# A minibinder for hydroxysteroid 17-beta dehydrogenase 4

The starting design is a 64-residue minibinder that lays its third strand alongside a strand of hydroxysteroid 17-beta dehydrogenase 4 and rests its helix against the target's surface.

Target sequence: MKKQKYGRIIMTSSASGIYGNFGQANYSAAKLGLLGLANSLAIEGRKSNIHCNTIAPNAGSRMTQTVMPEDLVEALKPEYVAPLVLWLCHESCEENGGLFEVGAGWIGKLRWERTLGAIVRQKNHPMTPEAVKANWKKICDFENASKPQSIQGWSMVA

Starting binder: LRVLRFRIGGLRITEFESNGKVIILVFASSSDDDDDDDDEYDKADNAYRKAFEKVIIEYLRRQQ

Backbone model:
């Protein structure tokens, strides 16, 4: 890829990896780990026209009360997933470091949100669990949340 | 169109190359655990991956 200055990498994760699922701890951990790998490769390959994106197939996001396992299999059949992969791999697609949920004819892009948060420690005072509790509503308040795309979004670099 | 498949530490990697353009698909292997009864899951996962790659290959050949 770097030798030819062109590459497209797709990580196949899962909804279980993104959201977790009962009884799937090892599978979920492995699948979520692919997201971290994809994000690092997206950064490393940017200058070489190498993109790395992640897909997360999800059979249940659009399924109502389906009675048969075959309906879940149909929702994830390759014909409902491959077109997204082919677009992400197209020369004219600019996506890099993206995460996309896909299934049953639906595609959506995911991103992180982070609250404004609170500085819980005061100068010359120890940081205590009581101070965390006292600020818990502010810490968890997604009003005006940011949508960070990189580790540098926290650093407040000027 | 050239297709190369290999494994790296619990990952199954399929590389497609055509006209100097490289596409890489990465799947997590479910068979990295000790030998329980993983052959059934490995076979099903493998079959899905191959079916998926077949759809990709068909499309890429039409672009030539």
């Amino acid at each position: 890829m770097k030798k030819q200055k062109y590459g497209r990498i797709i990580m196949t994760s899962s909804a279980s990896g993104i959201y977790g699922n009962f009884g799937q701890a090892n599978y979920s951990a492995a699948k979520l780990g692919l997201l971290g790998l994809a994000n690092s490769l997206a950064i490393e390959g940017r200058k070489s026209n190498i993109h790395c994106n992640t897909i997360a197939p999800n059979a249940g996001s659009r399924m109502t009360q389906t009675v048969m396992p075959e309906d879940l299999v149909e929702a994830l059949k390759p014909e409902y997933v491959a077109p997204l992969v082919l677009w992400l791999c197209h020369e004219s697609c600019e996506e890099n470091g993206g995460l996309f949920e896909v299934g049953a004819g639906w595609i959506g892009k995911l991103r992180w949100e982070r609250t404004l948060g609170a500085i819980v420690r005061q100068k010359n005072h120890p940081m205590t669990p009581e101070a965390v509790k006292a600020n818990w509503k502010k810490i968890c308040d997604f009003e005006n949340a940011s949508k960070p795309q990189s580790i540098q979004g926290w650093s407040m670099v000027a | 169109l050239r297709v190369l498949r290999f494994r790296i530490g619990g990952l199954r990697i399929t590389e497609f190359e055509s006209n100097g353009k490289v596409i890489i698909l990465v799947f997590a292997s479910s068979s990295d655990d000790d030998d329980d009864d993983d052959d059934e899951y490995d076979k099903a996962d493998n079959a899905y991956r191959k079916a998926f790659e077949k759809v990709i290959i068909e499309y890429l050949r039409r672009q030539q």

Binder Val22, Ile24 and Val26 form backbone hydrogen bonds with target Arg8, Ile10 and Thr12. The binder helix, from Tyr48 to Leu60, covers a mostly nonpolar target patch running from Leu76 to Leu86.

All structures and binding effects here are computed rather than measured, and may be mistaken. Each step makes substitutions in the running best, initially the starting design, and is compared with it.

## The paired strand

Q: Step 1 is I23E/L25F. Binder Ile23 touches target Cys89, and Leu25 touches target Ile10. Should this variant bind better or worse?

A: Far worse; predicted binding drops, and no reliable pose emerges. A charge in a nonpolar contact or a crowding ring could be responsible.

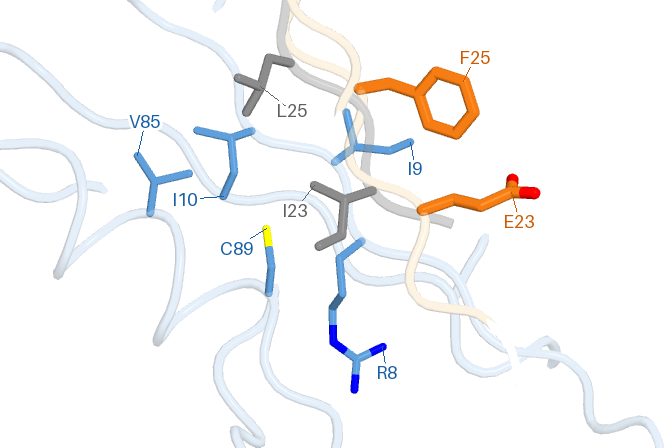
I23E/L25F near target Ile10 and Cys89, with old side chains gray, new ones orange and target residues blue. Dashes in these pictures mark polar contacts in a single prediction; the text goes by what most predictions agree on, which may be fewer bonds.

Q: Step 2 is G20S/V22T/I23D/Y48V. Binder Gly20 grazes target Gln4 and Tyr6, Val22 pairs with Arg8, Ile23 meets Cys89, and Tyr48 contacts Leu76 and Pro78. Does the variant bind more or less avidly?

A: Much less avidly, the prediction suggests, with no dependable placement. Position 23 again turns acidic, but the other substitutions may contribute.

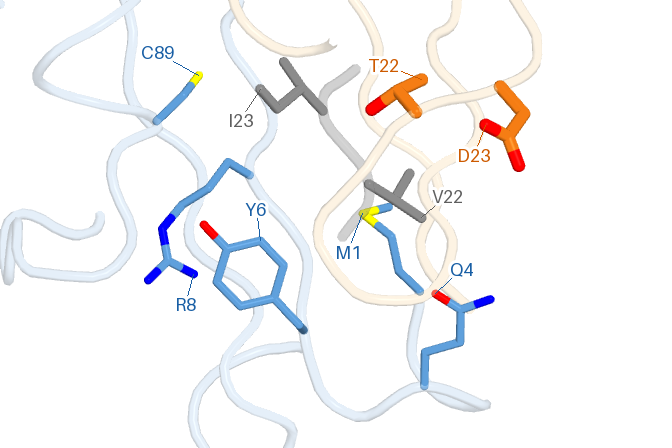
V22T and I23D with target Tyr6, Arg8 and Cys89.

Q: Step 3 is V22G/I23L, where the binder pairs with target Arg8 and touches Cys89. With only these differences, would binding remain the same?

A: No, it is predicted to fall sharply, and the pose becomes uncertain. Flexible glycine may loosen the strand, or leucine may fit less well than beta-branched isoleucine.

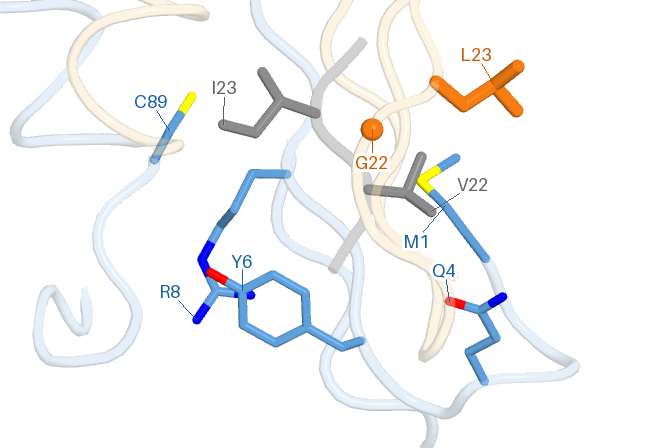
V22G/I23L with target Tyr6, Arg8 and Cys89.

Q: Step 4 is K21E/I23L/L25F/F52Q. Binder Lys21 touches target Tyr6 and forms a salt bridge with Glu91, Ile23 and Leu25 meet Cys89 and Ile10, and Phe52 covers Pro78, Val81, Ala82 and Val85. What is the expected affinity change?

A: A large decrease, without a trustworthy pose. Reversing a charge and disturbing three nonpolar contacts leaves several possible causes.

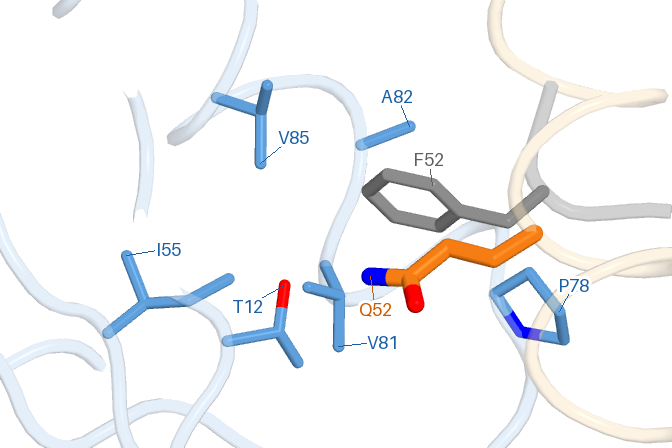
F52Q with target Pro78, Val81, Ala82 and Val85.

## The helix face and its surroundings

Q: Step 5 is F52M/I56H. Binder Phe52 fills the patch around target Val81, and Ile56 touches Ala82, Val85 and Leu86. What is the predicted binding verdict?

A: Unfavorable: weaker binding. Met52 no longer reaches target Val81, His56 loses Ala82, and binder Tyr48 loses its hydrogen bond to the Leu76 backbone. Despite new contacts elsewhere, a flexible chain and a polar ring probably suit this greasy surface less well.

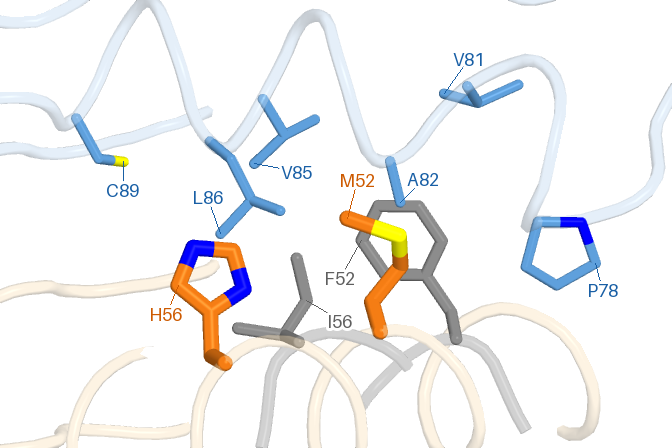
F52M/I56H with target Val81, Ala82, Val85 and Leu86.

Q: Step 6 is E17S/I24H. Binder Glu17 has no lasting target contact, while Ile24 touches target Met1 and Ile9 and pairs with Arg8 and Ile10. Does this help, hurt or do neither?

A: It is neutral in the prediction. His24 loses target Met1 but keeps Ile9 and the backbone bonds, which seem to matter more here than the side chain.

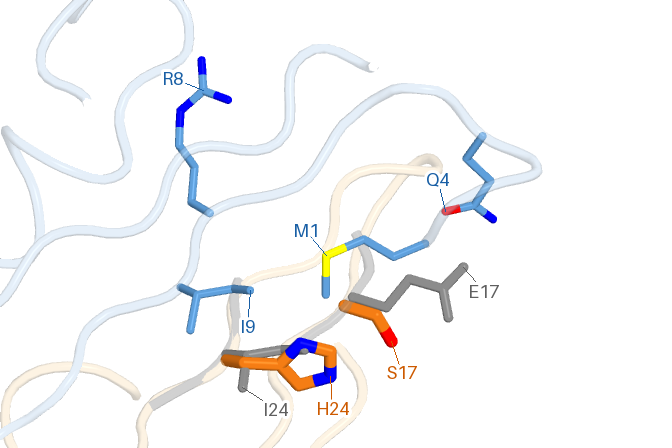
E17S/I24H with target Met1, Arg8 and Ile9.

Q: Step 7 is G20S/V22W/F52I/I56F. Binder Gly20 and Val22 lie by target Tyr6 and Arg8, while Phe52 and Ile56 share Ala82 and Val85. Before ordering this variant, should we expect better or worse binding?

A: Worse; modelled binding drops. Trp22 keeps the backbone pairing, but Ile52 only brushes target Pro78 and Val81, and Phe56 misses Ala82. Thinner coverage of the patch may outweigh binder Asp45's new bonds to target Tyr27 and Lys31.

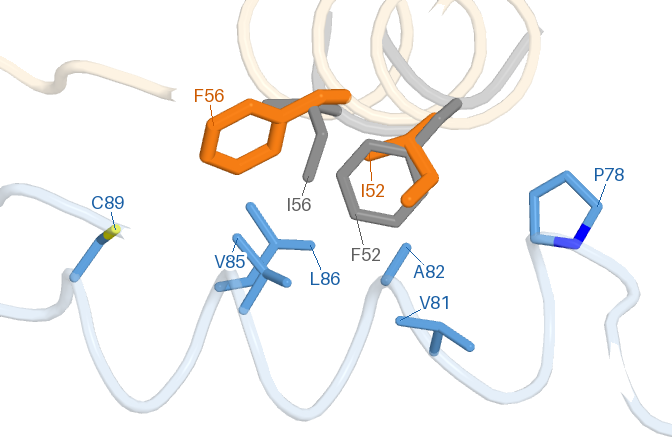
F52I and I56F with target Pro78, Val81, Val85 and Leu86.

Q: Step 8 is D39S, at a binder loop residue with no persistent target contact. Is binding more or less avid?

A: Apparently neither; predicted binding looks unchanged. Ser39 also stays off the target, so the lost charge presumably matters little.

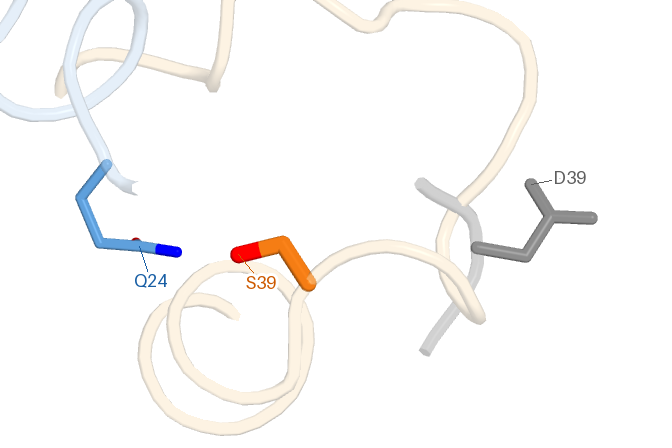
D39S with target Gln24.

Q: Step 9 is Y48L. Binder Tyr48 hydrogen-bonds to the backbone of target Leu76 and leans on Pro78. Would binding remain the same?

A: No, it is predicted to increase, and Y48L joins the running best. Leu48 gives up the hydrogen bond and reaches target Pro57. Binder Phe52 trades Pro78 for Ile55, Ala51 picks up Pro78, Asp45 forms a salt bridge with Lys31, and Ile56 leaves Ala82 and Val85. The smaller nonpolar side chain probably lets the helix settle differently.

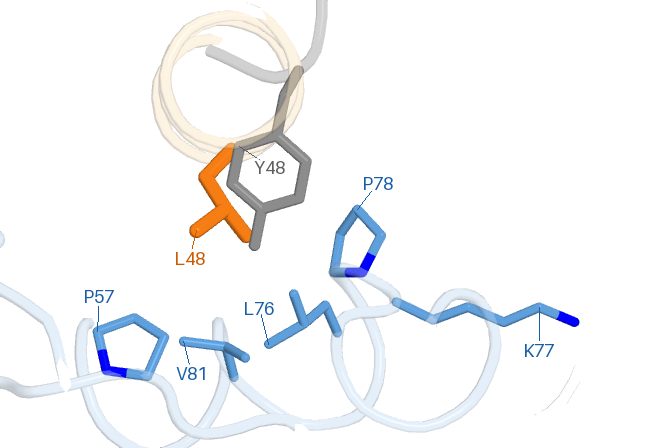
Y48L with target Pro57, Leu76, Pro78 and Val81.

## The strand and the loops at its ends

Q: Step 10 is K21Q. Binder Lys21 rests against target Tyr6 and pairs its charge with Glu91. What affinity change is expected?

A: None to speak of. Gln21 keeps touching target Tyr6 and hydrogen-bonds to it, as does the backbone of binder Gly20. The salt bridge appears replaceable.

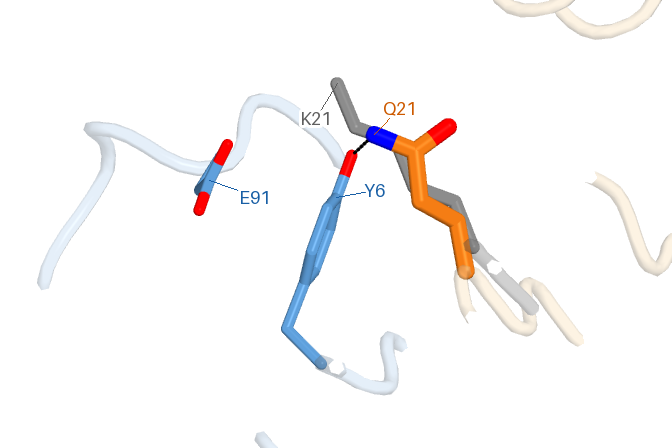
K21Q with target Tyr6 and Glu91.

Q: Step 11 is S30F/A44E. Neither binder Ser30, in a loop, nor Ala44, in the helix, holds a steady target contact. What is the verdict?

A: Favorable: stronger predicted binding, and both substitutions are kept. Phe30 lies against target Tyr27 and Ala30, while Glu44 just brushes Tyr27. Burying more nonpolar surface is a plausible reason, though neither substitution is tested alone.

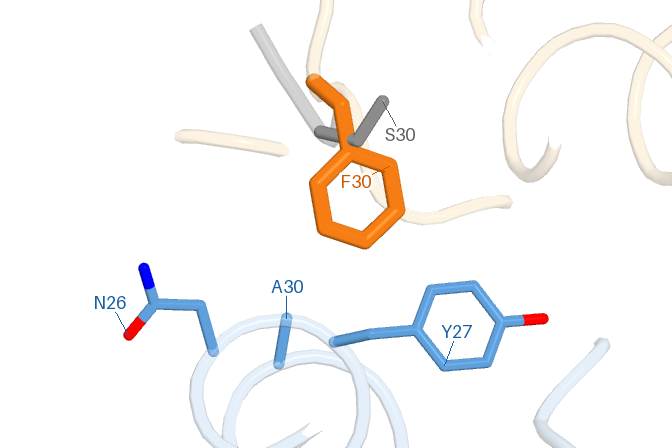
S30F with target Asn26, Tyr27 and Ala30.

Q: Step 12 is D38S, at a binder loop position without a stable target contact. How does it rate: helpful, harmful or neutral?

A: Neutral, as computed. Ser38 finds no partner either, probably because it lies too far from the target.

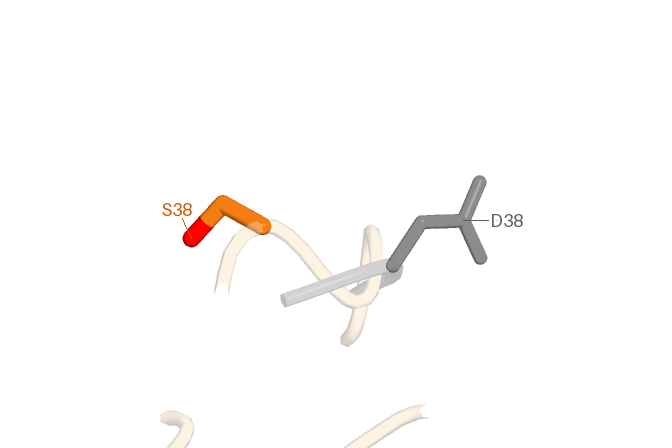
D38S, with no target residue close enough to draw.

Q: Step 13 is K21A/D38S/Y41D/K43A. Binder Lys21 contacts target Tyr6 and Glu91, Tyr41 touches Gln24 and Tyr27, and Asp38 and Lys43 have no steady partners. Would the variant bind better or worse?

A: Better; predicted binding improves, and all four enter the running best. Ala21 keeps target Tyr6 without the salt bridge, and Asp41 lets go of the target. Binder Leu11 now meets target Leu37, Ala28 meets Lys31, and Gly20 bonds to the Tyr6 backbone. The gain may come from an overall resettling and cannot be assigned to one substitution.

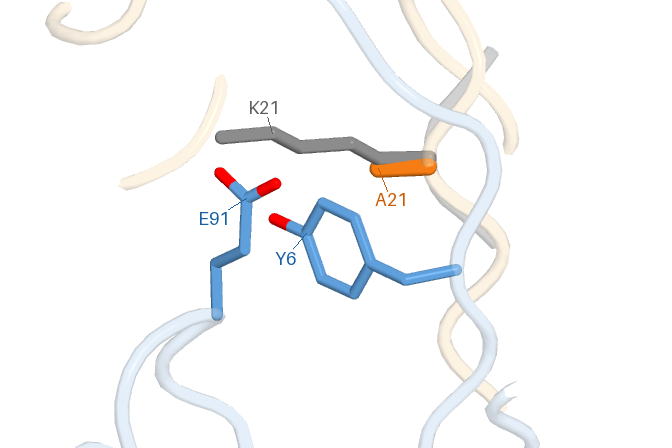
K21A with target Tyr6 and Glu91.

Q: Step 14 is I24V. Binder Ile24 touches target Ile9 and pairs with Arg8 and Ile10. Does the variant bind more or less avidly?

A: Neither, it seems; modelled binding holds steady. Val24 keeps all these contacts, again suggesting that this position works mainly through its backbone.

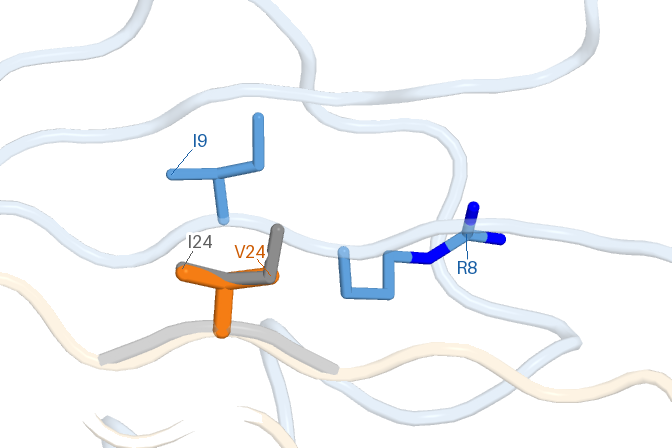
I24V with target Arg8 and Ile9.

## The helix and the outlying loops

Q: Step 15 is D45W. Binder Asp45, early in the helix, forms a salt bridge with target Lys31. Would binding remain the same?

A: No, it is predicted to decrease greatly. Trp45 touches target Thr12, Ser14 and Pro57 and hydrogen-bonds to Tyr27. However, the salt bridge disappears, binder Asp42 loses Tyr27, and Leu11 loses Leu37. The new contacts apparently cannot make up for these losses.

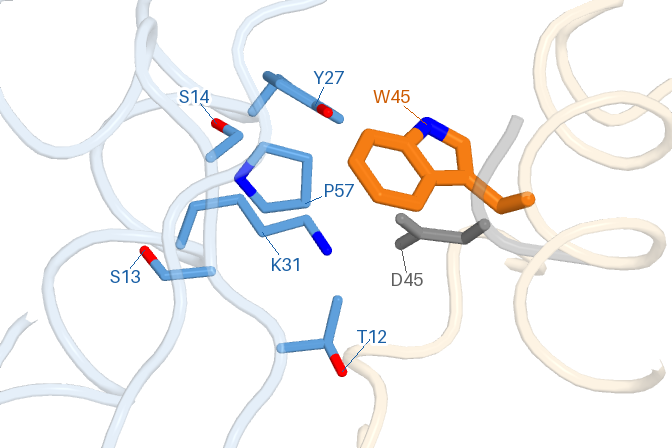
D45W with target Thr12, Ser14, Tyr27, Lys31 and Pro57.

Q: Step 16 is D45V, replacing the same partner of target Lys31 with a small nonpolar residue. What is the expected affinity change?

A: A large decrease. Val45 only skims target Lys31, and binder Asp42 and Leu11 lose the same contacts. Since small and large replacements both fare badly, the missing negative charge is a likelier cause than bulk.

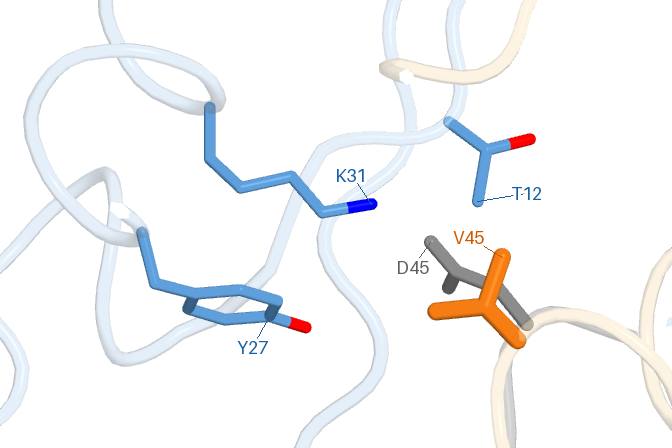
D45V with target Thr12, Tyr27 and Lys31.

Q: Step 17 is I23L/L25V/F30I/L48E. Binder Ile23 meets target Cys89, Leu25 meets Ile10, Phe30 covers Tyr27 and Ala30, and Leu48 touches Pro57, Pro78 and Val81. What is the verdict?

A: Very unfavorable: much weaker predicted binding, with no credible pose. Glutamate in a nonpolar pocket is one suspect, but three other contacts change too.

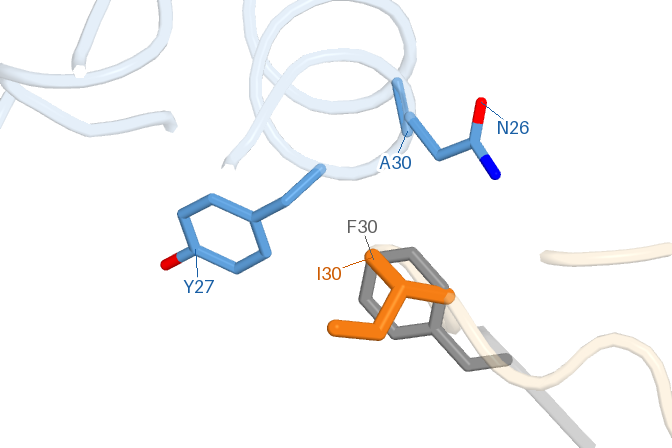
F30I with target Asn26, Tyr27 and Ala30.

Q: Step 18 is F52T. Binder Phe52 spans target Ile55, Val81, Ala82 and Val85. Does it help, hurt or do neither?

A: It hurts badly in the prediction. Thr52 retains only target Val85, and binder Leu11 and Ala28 lose their contacts. This lone substitution supports the inference from earlier combinations that the site needs a broad nonpolar side chain.

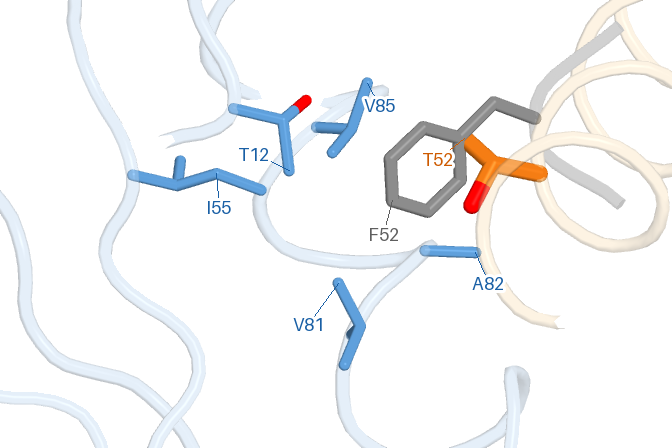
F52T with target Ile55, Val81, Ala82 and Val85.

Q: Step 19 is N19Q. Binder Asn19, in a loop, grazes target Lys3. Is the variant expected to bind better or worse?

A: Neither, it is about the same. Gln19 touches target Lys3 just as lightly, so the extra length seems to add nothing.

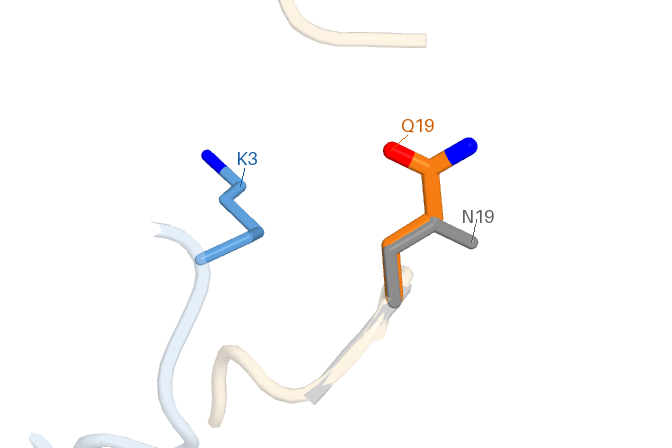
N19Q with target Lys3.

## The whole interface

The overall best is the step 13 design, carrying K21A/S30F/D38S/Y41D/K43A/A44E/Y48L. It is predicted to bind far better than the start, with a confidently modelled interface.

Final binder: LRVLRFRIGGLRITEFESNGAVIILVFASFSDDDDDDSDEDDAEDNALRKAFEKVIIEYLRRQQ

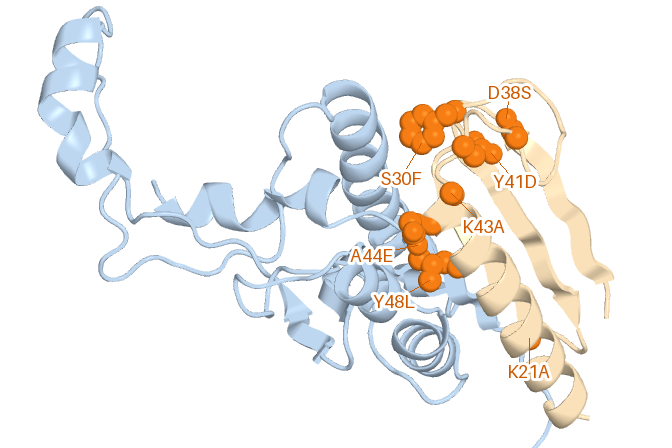
The final complex, with the target pale blue, the binder pale orange and side chains that differ from the start as orange spheres.

The predictions favor a binder strand whose positions 22, 24 and 26 pair with the target backbone from Tyr6 to Thr12. Position 24 tolerates histidine or valine, and position 21 needs no charge. Ile23 and Leu25, facing target Cys89 and Ile10, are safest left alone: every variant changing either loses its pose, although neither is changed singly.

On the binder helix, the predictions favor leucine over tyrosine at 48, by target Pro57, Pro78 and Val81, and a large nonpolar ring at 52, over Ile55, Val81, Ala82 and Val85. They also favor an acidic residue at 45, opposite target Lys31. An aromatic residue at binder position 30, against target Tyr27 and Ala30, looks useful, though it arrives together with Glu44.

They argue against small or polar residues at 52, nonpolar replacements for Asp45 and, less certainly, charges at 23 or 48. The modest single substitutions at binder loop positions 19, 38 and 39 make little predicted difference.